# A minibinder against a Leptotrombidium deliense terpene synthase

## The starting design

The starting design was a 63-residue minibinder with three helices, set against a terpene synthase from Leptotrombidium deliense. The sequence used may represent just one domain of the enzyme.

Target: MSRVPSLGEFLEYRHYTSGVDPSFNLIEIARNIFIPDSVAANVIFQRFTYLTGNIVALVNDIYSYEKEKSAGQINNLVNVMKHEYNICEQKAINKATDLVNDEIKKLLVVERIMPTFEGEMNETVQKYVDGCKTWITGNHDWGFKSGRYKVHLVQMFNNI

Starting binder: MTKREIGIELVRRFRELEAAGASNSVLNQYLDAITDAAEPLLESPDPAERASVEELRELLNQN

Here is the predicted structure of the unmutated complex.
Amino acid sequence: MSRVPSLGEFLEYRHYTSGVDPSFNLIEIARNIFIPDSVAANVIFQRFTYLTGNIVALVNDIYSYEKEKSAGQINNLVNVMKHEYNICEQKAINKATDLVNDEIKKLLVVERIMPTFEGEMNETVQKYVDGCKTWITGNHDWGFKSGRYKVHLVQMFNNI
Amino acid sequence: MTKREIGIELVRRFRELEAAGASNSVLNQYLDAITDAAEPLLESPDPAERASVEELRELLNQN
Repeated sequence: MSRVPSLGEFLEYRHYTSGVDPSFNLIEIARNIFIPDSVAANVIFQRFTYLTGNIVALVNDIYSYEKEKSAGQINNLVNVMKHEYNICEQKAINKATDLVNDEIKKLLVVERIMPTFEGEMNETVQKYVDGCKTWITGNHDWGFKSGRYKVHLVQMFNNI
Repeated sequence: MTKREIGIELVRRFRELEAAGASNSVLNQYLDAITDAAEPLLESPDPAERASVEELRELLNQN
């Protein structure tokens, strides 16, 4: 039996299996910002953070797919797509790319419905949002330049 | 229901589920639905629909 999860199972747990959560602490440290508890508790702020982590992890899966396949790793978005839809590798890469584009679109909508926080809190939130976007684009740029695939991940990165 | 009313109802249901201790998976599904409802309001040619996004922001600012 294949140990490849369904797409739904994979996406539900990818955030936790990717190890991205410690990286958000690094954004705060690297940018010398402190997120107040009231902001951290806001559900839209939390959603923005969650989507950022998912996008980073899924982009990493796409750019690292060939290396991870060679190493026998099955817990990768492209591999999950292949098995979920019973499709060839290139079609799976295309579907994975479409999913990332959809997540980026969601991220940009979430940013636009984020509350305006009082005083200096709003400036702090904007610095955090910019840090998240830089992480996403830096992750994409590194993967594109150093990766084994020249995938056309999407015009949506230009909108970040 | 109007697009505005759909968005507002989704937030109300989200808050009910949150208060009832619903799982993160359920809460995240509702946040996705809220995001999907908000997008056409943000892009609406109707100024009243665009203005209604502030109502959603205010509801979403309540912790």

Binder helix 2 lay across the target's Val43, Val109 and Val110 and formed salt bridges with its Arg47, Lys105 and Lys106. Helix 3 met target Ile44 and the stretch from Arg112 to Pro115, while Phe14 of helix 1 rested on target Val43.

All structures and binding outcomes here were computed, and none was measured. Each mutant was built from the best binder so far, the incumbent, and compared with it.

## Helices 2 and 3

The first mutant combined Leu31Tyr, Ala38Leu and Leu42Val. Leu31 had packed against target Val43 and Arg47, Ala38 had grazed target Ile113, and Leu42 had leaned on target Arg112. With these mutations, engagement was predicted to be severely impaired. No reliable pose emerged, and the loss could not be assigned to any one change.

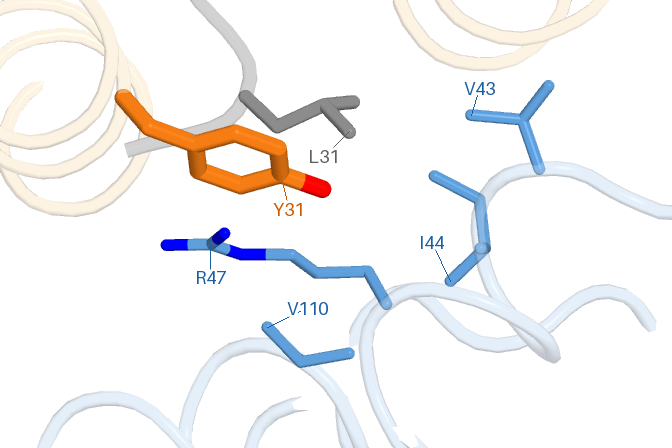
Leu31Tyr beside target Val43, Ile44, Arg47 and Val110, with the old side chain gray, the new one orange and target residues blue. In every panel, a dashed line is a polar contact in that particular model; the text counts only contacts that most of the models share.

Arg57Met replaced a helix 3 residue that hydrogen-bonded to the backbone of target Arg112 and packed on target Ile113. The modelled hold loosened drastically, leaving no credible placement. Methionine is long and flexible like arginine but cannot donate a side-chain hydrogen bond, which may have been the missing feature.

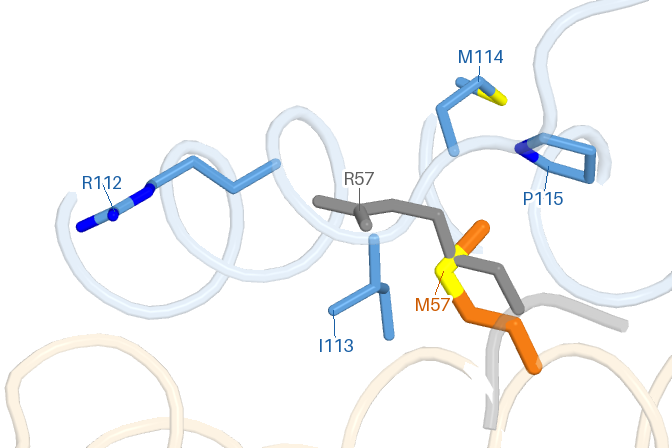
Arg57Met beside target Arg112, Ile113, Met114 and Pro115.

Leu31Lys, Asn61Asp and Asn63Glu came together. Leu31 had sat on target Val43 and Arg47, Asn61 on target Pro115, and Asn63 had bonded to the backbone of target Ser38. This mutant's predicted engagement faded sharply, and its pose was uncertain. A lysine facing a valine and an arginine seemed a poor match, although the two new acids could also have contributed.

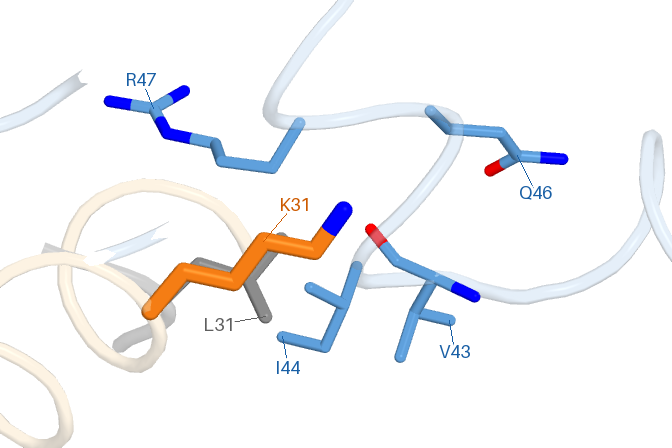
Leu31Lys, laid onto the earlier design's pose, near target Val43, Ile44, Gln46 and Arg47.

Arg57Phe put an aromatic ring where arginine had reached target Arg112 and Ile113. Predicted affinity fell far below the incumbent's, without a dependable pose. A ring could in principle cover the isoleucine, but this one offered the target backbone no hydrogen bond.

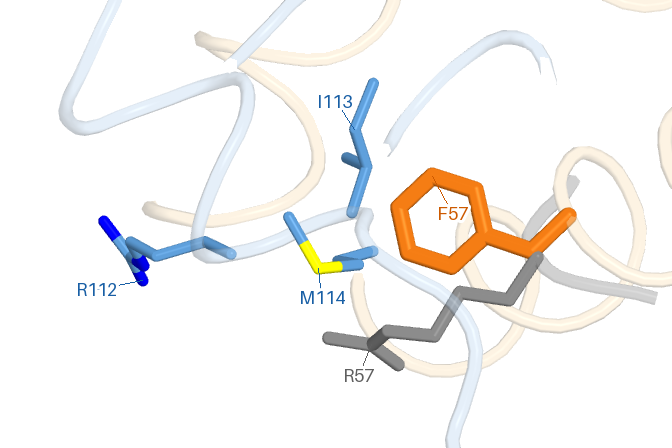
Arg57Phe, laid onto the earlier design's pose, near target Arg112, Ile113 and Met114.

Arg57Val tried a short, branched side chain at the same contact. Engagement was expected to be badly impaired, and again the binder could not be placed with confidence. Hydrophobic residues of quite different shapes had now fared alike, suggesting that the position needed a polar group.

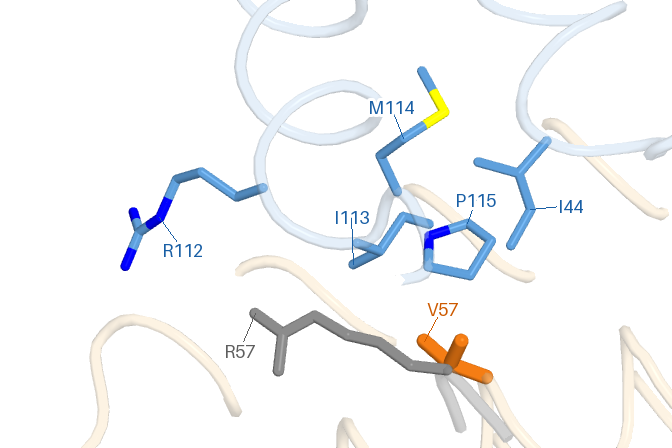
Arg57Val near target Ile44, Arg112, Ile113, Met114 and Pro115.

## Helix 1 and the face of helix 2

Arg15Glu reversed the charge of a helix 1 residue that only brushed target Val43. The predicted hold loosened. Glu15 made no lasting contact, binder Thr35 left target Val110, and binder Arg57 traded its bond to target Arg112 for bonds to target Met114 and Thr116. The effect seemed indirect, and the contacts gave no clear cause.

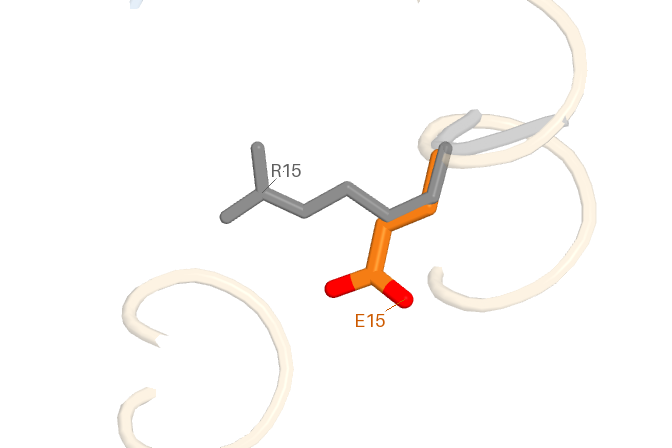
Arg15Glu, with the old binder laid onto the new pose and no target residue close enough to draw.

Ala38Leu, on its own, enlarged the residue that had grazed target Ile113. Modelled engagement intensified, and this mutant became the incumbent. Leu38 packed on target Val109 and the pose shifted, bringing binder Leu31 onto target Ile44, Leu42 onto target Val109 and Val53 onto target Arg112. Fuller hydrophobic packing probably outweighed the loss of Thr35's contact with target Val110 and Leu60's backbone bond to target Asn42.

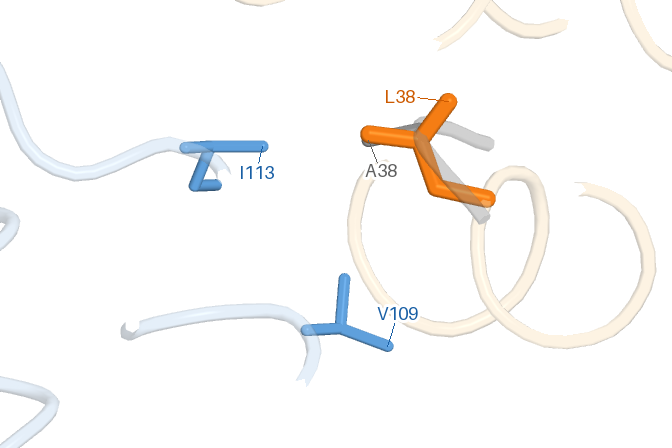
Ala38Leu beside target Val109 and Ile113.

The next mutant carried Asp32Asn, Pro40Ala and Asn61Tyr. Asp32 had formed a salt bridge with target Arg47, Pro40 had no stable contact, and Asn61 had bonded to the backbone of target Ile113 while packing on target Pro115. Predicted affinity was greatly diminished, and no convincing pose remained. Neutralizing the acid or crowding the target loop with tyrosine could each have been responsible.

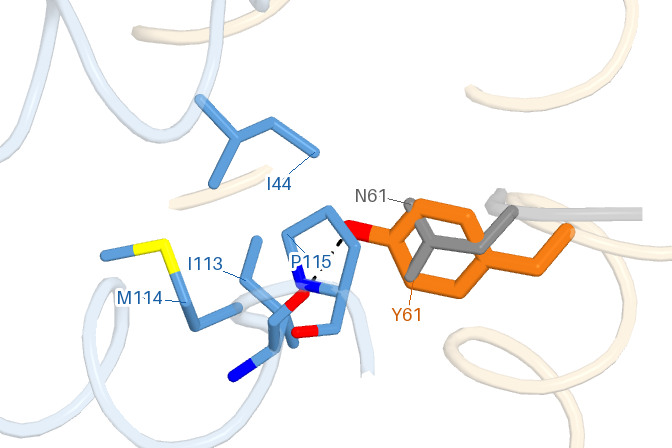
Asn61Tyr near target Ile44, Ile113, Met114 and Pro115.

Asp32His changed only the acid paired with target Arg47. Engagement was predicted to be heavily impaired. His32 still hydrogen-bonded to that arginine, though binder Arg57 lost its bond to the backbone of target Arg112. A largely neutral side chain apparently could not stand in for the charge pair, a reading consistent with the Asn32 mutant.

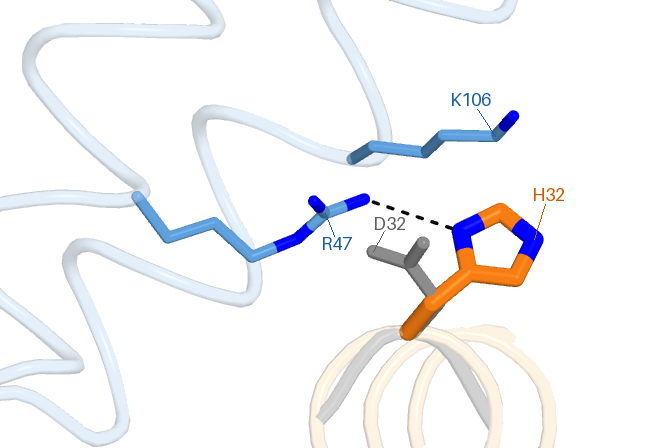
Asp32His beside target Arg47 and Lys106.

## Around target Arg112 and Arg47

In the incumbent, Arg57 bonded to target Thr116 and the backbone of target Arg112 and Met114, packed on target Ile113, and lay close to the like charge of Arg112. With Arg57His, the modelled hold loosened. Histidine kept the Ile113 packing and the Met114 bond, while binder Asn61 switched from the backbone of target Ile113 to that of Thr116. The polar ring seemed to do part of arginine's job, retaining a pose where the hydrophobic replacements had not.

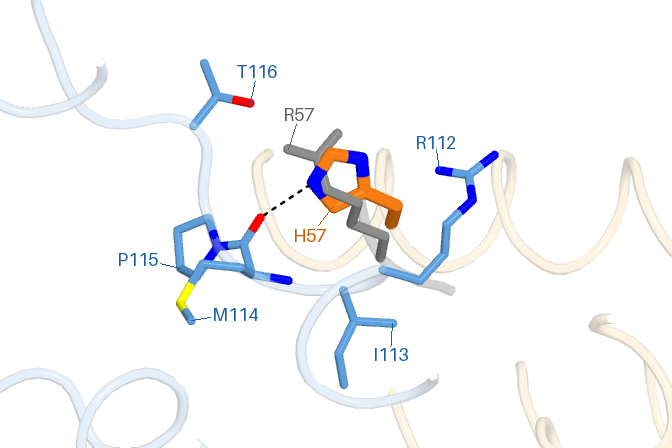
Arg57His beside target Arg112, Ile113, Met114, Pro115 and Thr116.

Leu31Phe enlarged a residue nestled among target Val43, Ile44 and Arg47. Predicted engagement faded steeply. Phe31 kept only Arg47, binder Asn28 picked up target Arg47 and Tyr50, and binder Val53 and Glu54 both lost target Arg112. The rigid ring probably fitted poorly and displaced the binder, as tyrosine may have done earlier.

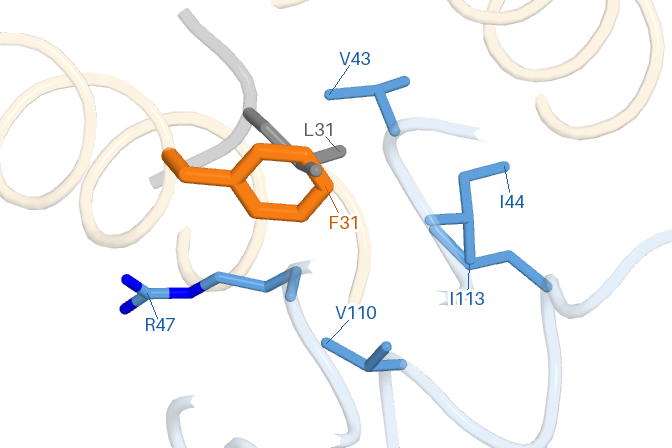
Leu31Phe near target Val43, Ile44, Arg47, Val110 and Ile113.

Glu54Ile replaced a helix 3 acid that formed a salt bridge with target Arg112. Computed affinity dropped below the incumbent's. Ile54 found no lasting partner, and binder Val53 also slipped off the arginine. Losing both contacts probably weakened this edge of the interface.

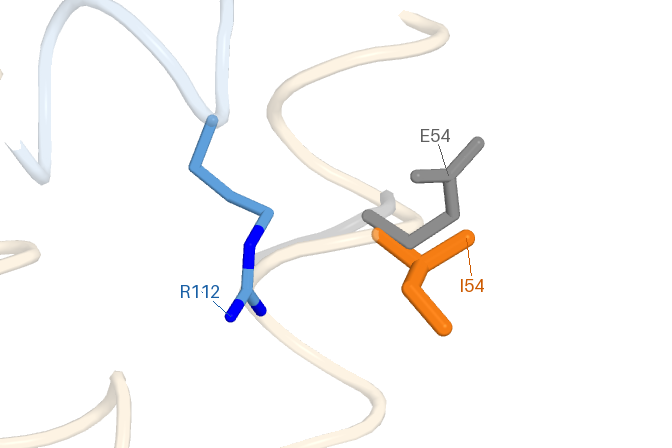
Glu54Ile beside target Arg112.

Asn28Tyr, Val53Ala and Arg57Glu were combined. Asn28 had skimmed target Val43 and Arg47, Val53 had packed on target Arg112, and Arg57 had held the target's Arg112 to Thr116 stretch. Engagement was expected to be impaired. Tyr28 packed on target Val43, Arg47 and Tyr50, and Glu57 formed a salt bridge with target Arg112, but Ala53 lost contact and position 57 no longer bonded to the target backbone. The gains apparently did not cover the losses, though no mutation was isolated.

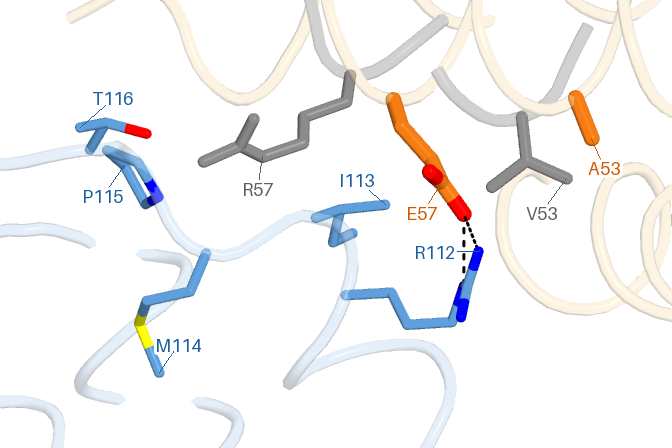
Arg57Glu and Val53Ala near target Arg112, Ile113, Met114, Pro115 and Thr116.

## The hydrophobic patch and its rim

Thr35Ile altered a helix 2 residue resting on target Lys106 and Val109. The predicted hold tightened, making this mutant the incumbent. Ile35 kept both contacts and added target Val110, while binder Leu42 reached target Leu108. Isoleucine retains threonine's branching but swaps the hydroxyl for hydrocarbon, which likely suited the valines. The gain came even though binder Glu54 lost its salt bridge to target Arg112.

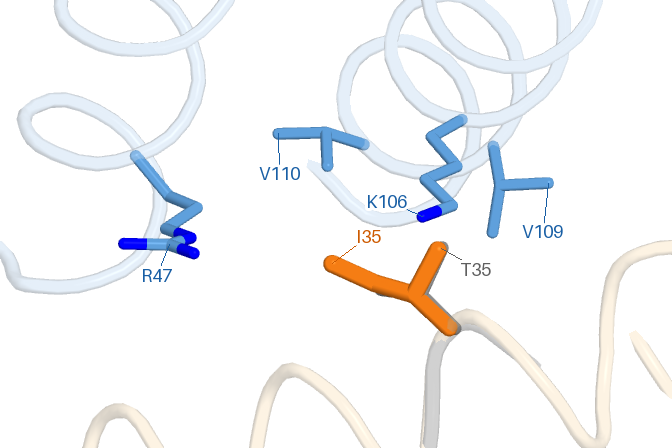
Thr35Ile among target Arg47, Lys106, Val109 and Val110.

Leu27Trp placed a large ring where leucine had only just reached target Val43. Modelled engagement faded markedly. Trp27 did pack on that valine, but binder Leu31 lost it, and binder Leu42 left target Leu108. The added bulk at the rim may have pushed more central residues out of place.

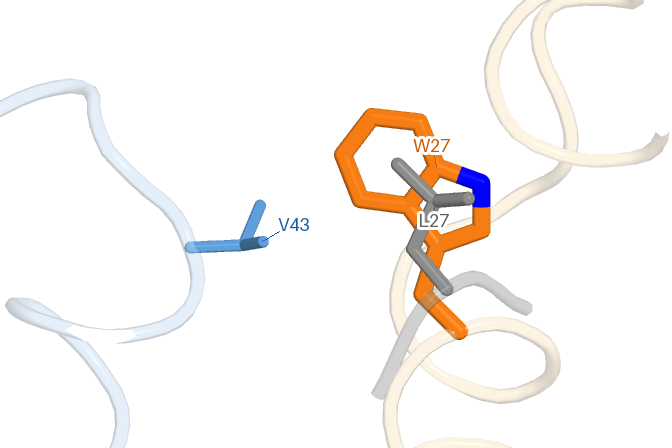
Leu27Trp beside target Val43.

Asn24Ser, Leu38Phe and Val53Thr followed. Asn24 had lightly touched target Val43 and Gln46, Leu38 had packed on target Val109, and Val53 on target Arg112. Predicted affinity was diminished. Ser24 stayed marginal, Phe38 kept Val109, and Thr53 hydrogen-bonded to Arg112, but binder Arg57 lost its Arg112 backbone bond and its packing on target Ile113. That disturbance of helix 3 may have been the cost, whichever mutation caused it.

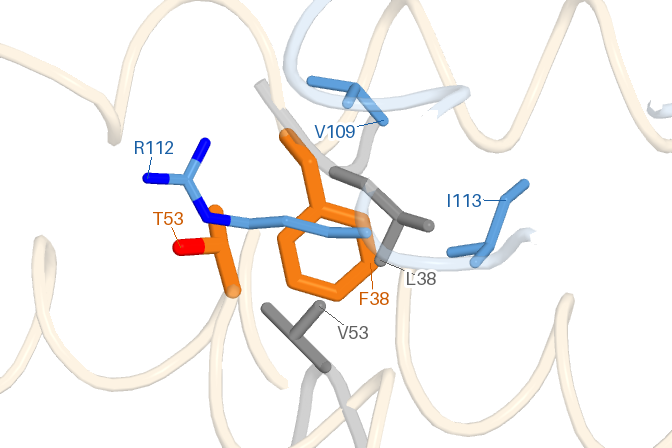
Leu38Phe and Val53Thr near target Val109, Arg112 and Ile113.

Val53Asp put an acid where valine had packed on target Arg112. Engagement was predicted to be impaired. Asp53 hardly reached the arginine and made no salt bridge, while binder Ile35 and Glu39 came away from target Val109. Together with the Ala53 and Thr53 mutants, this suggested that the position favored nonpolar contact with the arginine's side chain.

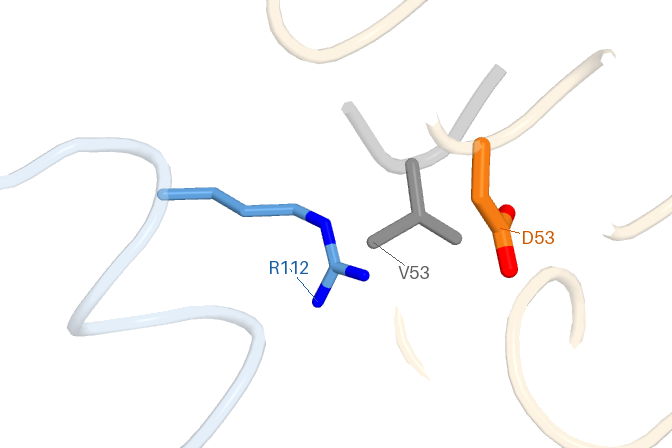
Val53Asp, with the old binder laid onto the new pose, beside target Arg112.

Ile35Asn introduced an amide where isoleucine had covered target Lys106, Val109 and Val110. The computed hold loosened greatly. Asn35 hydrogen-bonded to target Arg47 and the backbone of target Lys106, and still packed on Lys106 and Val109, but it lost Val110. The new bonds probably could not repay the cost of burying a polar group on a hydrophobic surface.

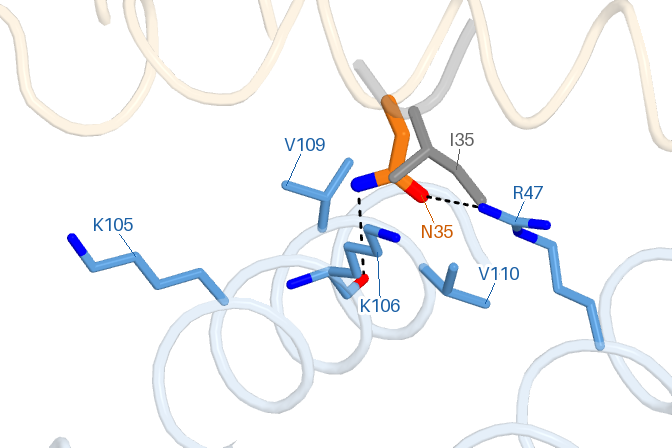
Ile35Asn among target Arg47, Lys105, Lys106, Val109 and Val110.

Leu38Ala, Arg57His and Asn61Ser were made together. Leu38 had packed on target Val109, Arg57 had bonded to target Arg112, Met114 and Thr116 while lying on Ile113, and Asn61 had engaged target Ile113 and Pro115. Predicted engagement intensified, and the mutant became the incumbent.

Ala38 only grazed Val109. His57 packed on Ile113 and bonded to the Met114 backbone and to Thr116, whose backbone also bonded to Ser61. Elsewhere, binder Phe14 gained target Ile44 and binder Asn28 bonded to target Arg47, while Leu31 left target Val43. The smaller side chains may have let the binder settle differently, but none could be credited alone. Arg57His by itself had lost ground earlier, so its value seemed to depend on its surroundings.

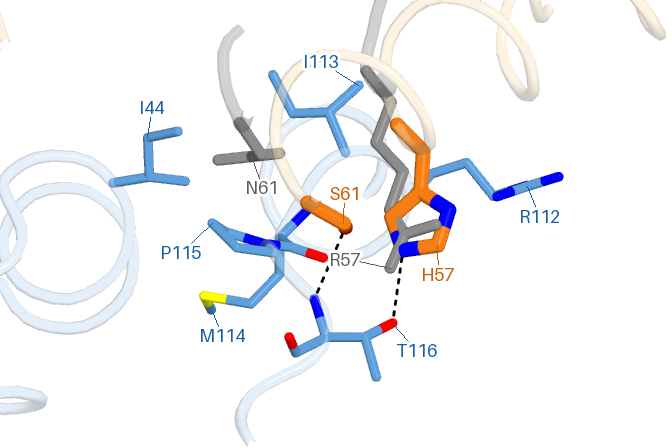
Arg57His and Asn61Ser near target Ile44, Arg112, Ile113, Met114, Pro115 and Thr116.

## The resulting interface

That last mutant was the best design overall, with a confidently modelled interface and far stronger predicted binding than the start. It carried Thr35Ile, Arg57His and Asn61Ser, with position 38 back at alanine.

Final binder: MTKREIGIELVRRFRELEAAGASNSVLNQYLDAIIDAAEPLLESPDPAERASVEELHELLSQN

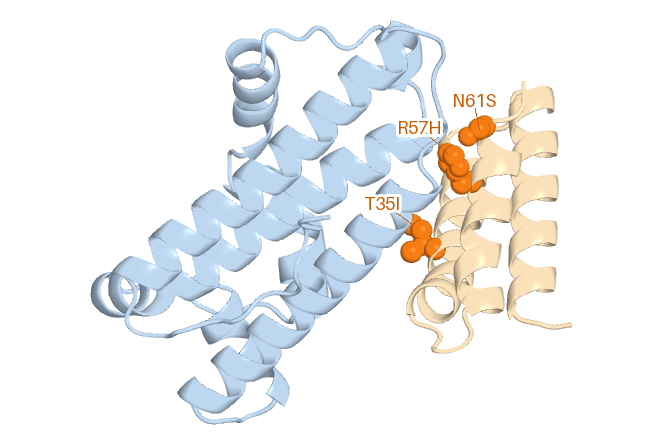
The final complex, with the target pale blue, the binder pale orange and the side chains that differ from the start as orange spheres.

The predictions favored aliphatic side chains on the target's hydrophobic surface: binder Leu31 against target Ile44 and Arg47, and Ile35 over target Val109 and Val110. Binder Phe14, Leu42 and Leu60 added to this packing. Leucine at binder position 38 helped in one setting but was dispensable in another.

At the edges, they favored an acid at binder position 32 facing target Arg47, and valine at 53 against target Arg112, with Glu54 retained nearby. The target's Arg112 to Thr116 stretch was best served by a residue at binder position 57 that could both pack on Ile113 and donate hydrogen bonds, either arginine or, alongside Ser61 and Ala38, histidine.

The changes to avoid, by these predictions, were aromatic bulk at binder positions 27 and 31, loss of the charge at 32, a polar residue at 35 or 53, and a purely hydrophobic side chain at 57.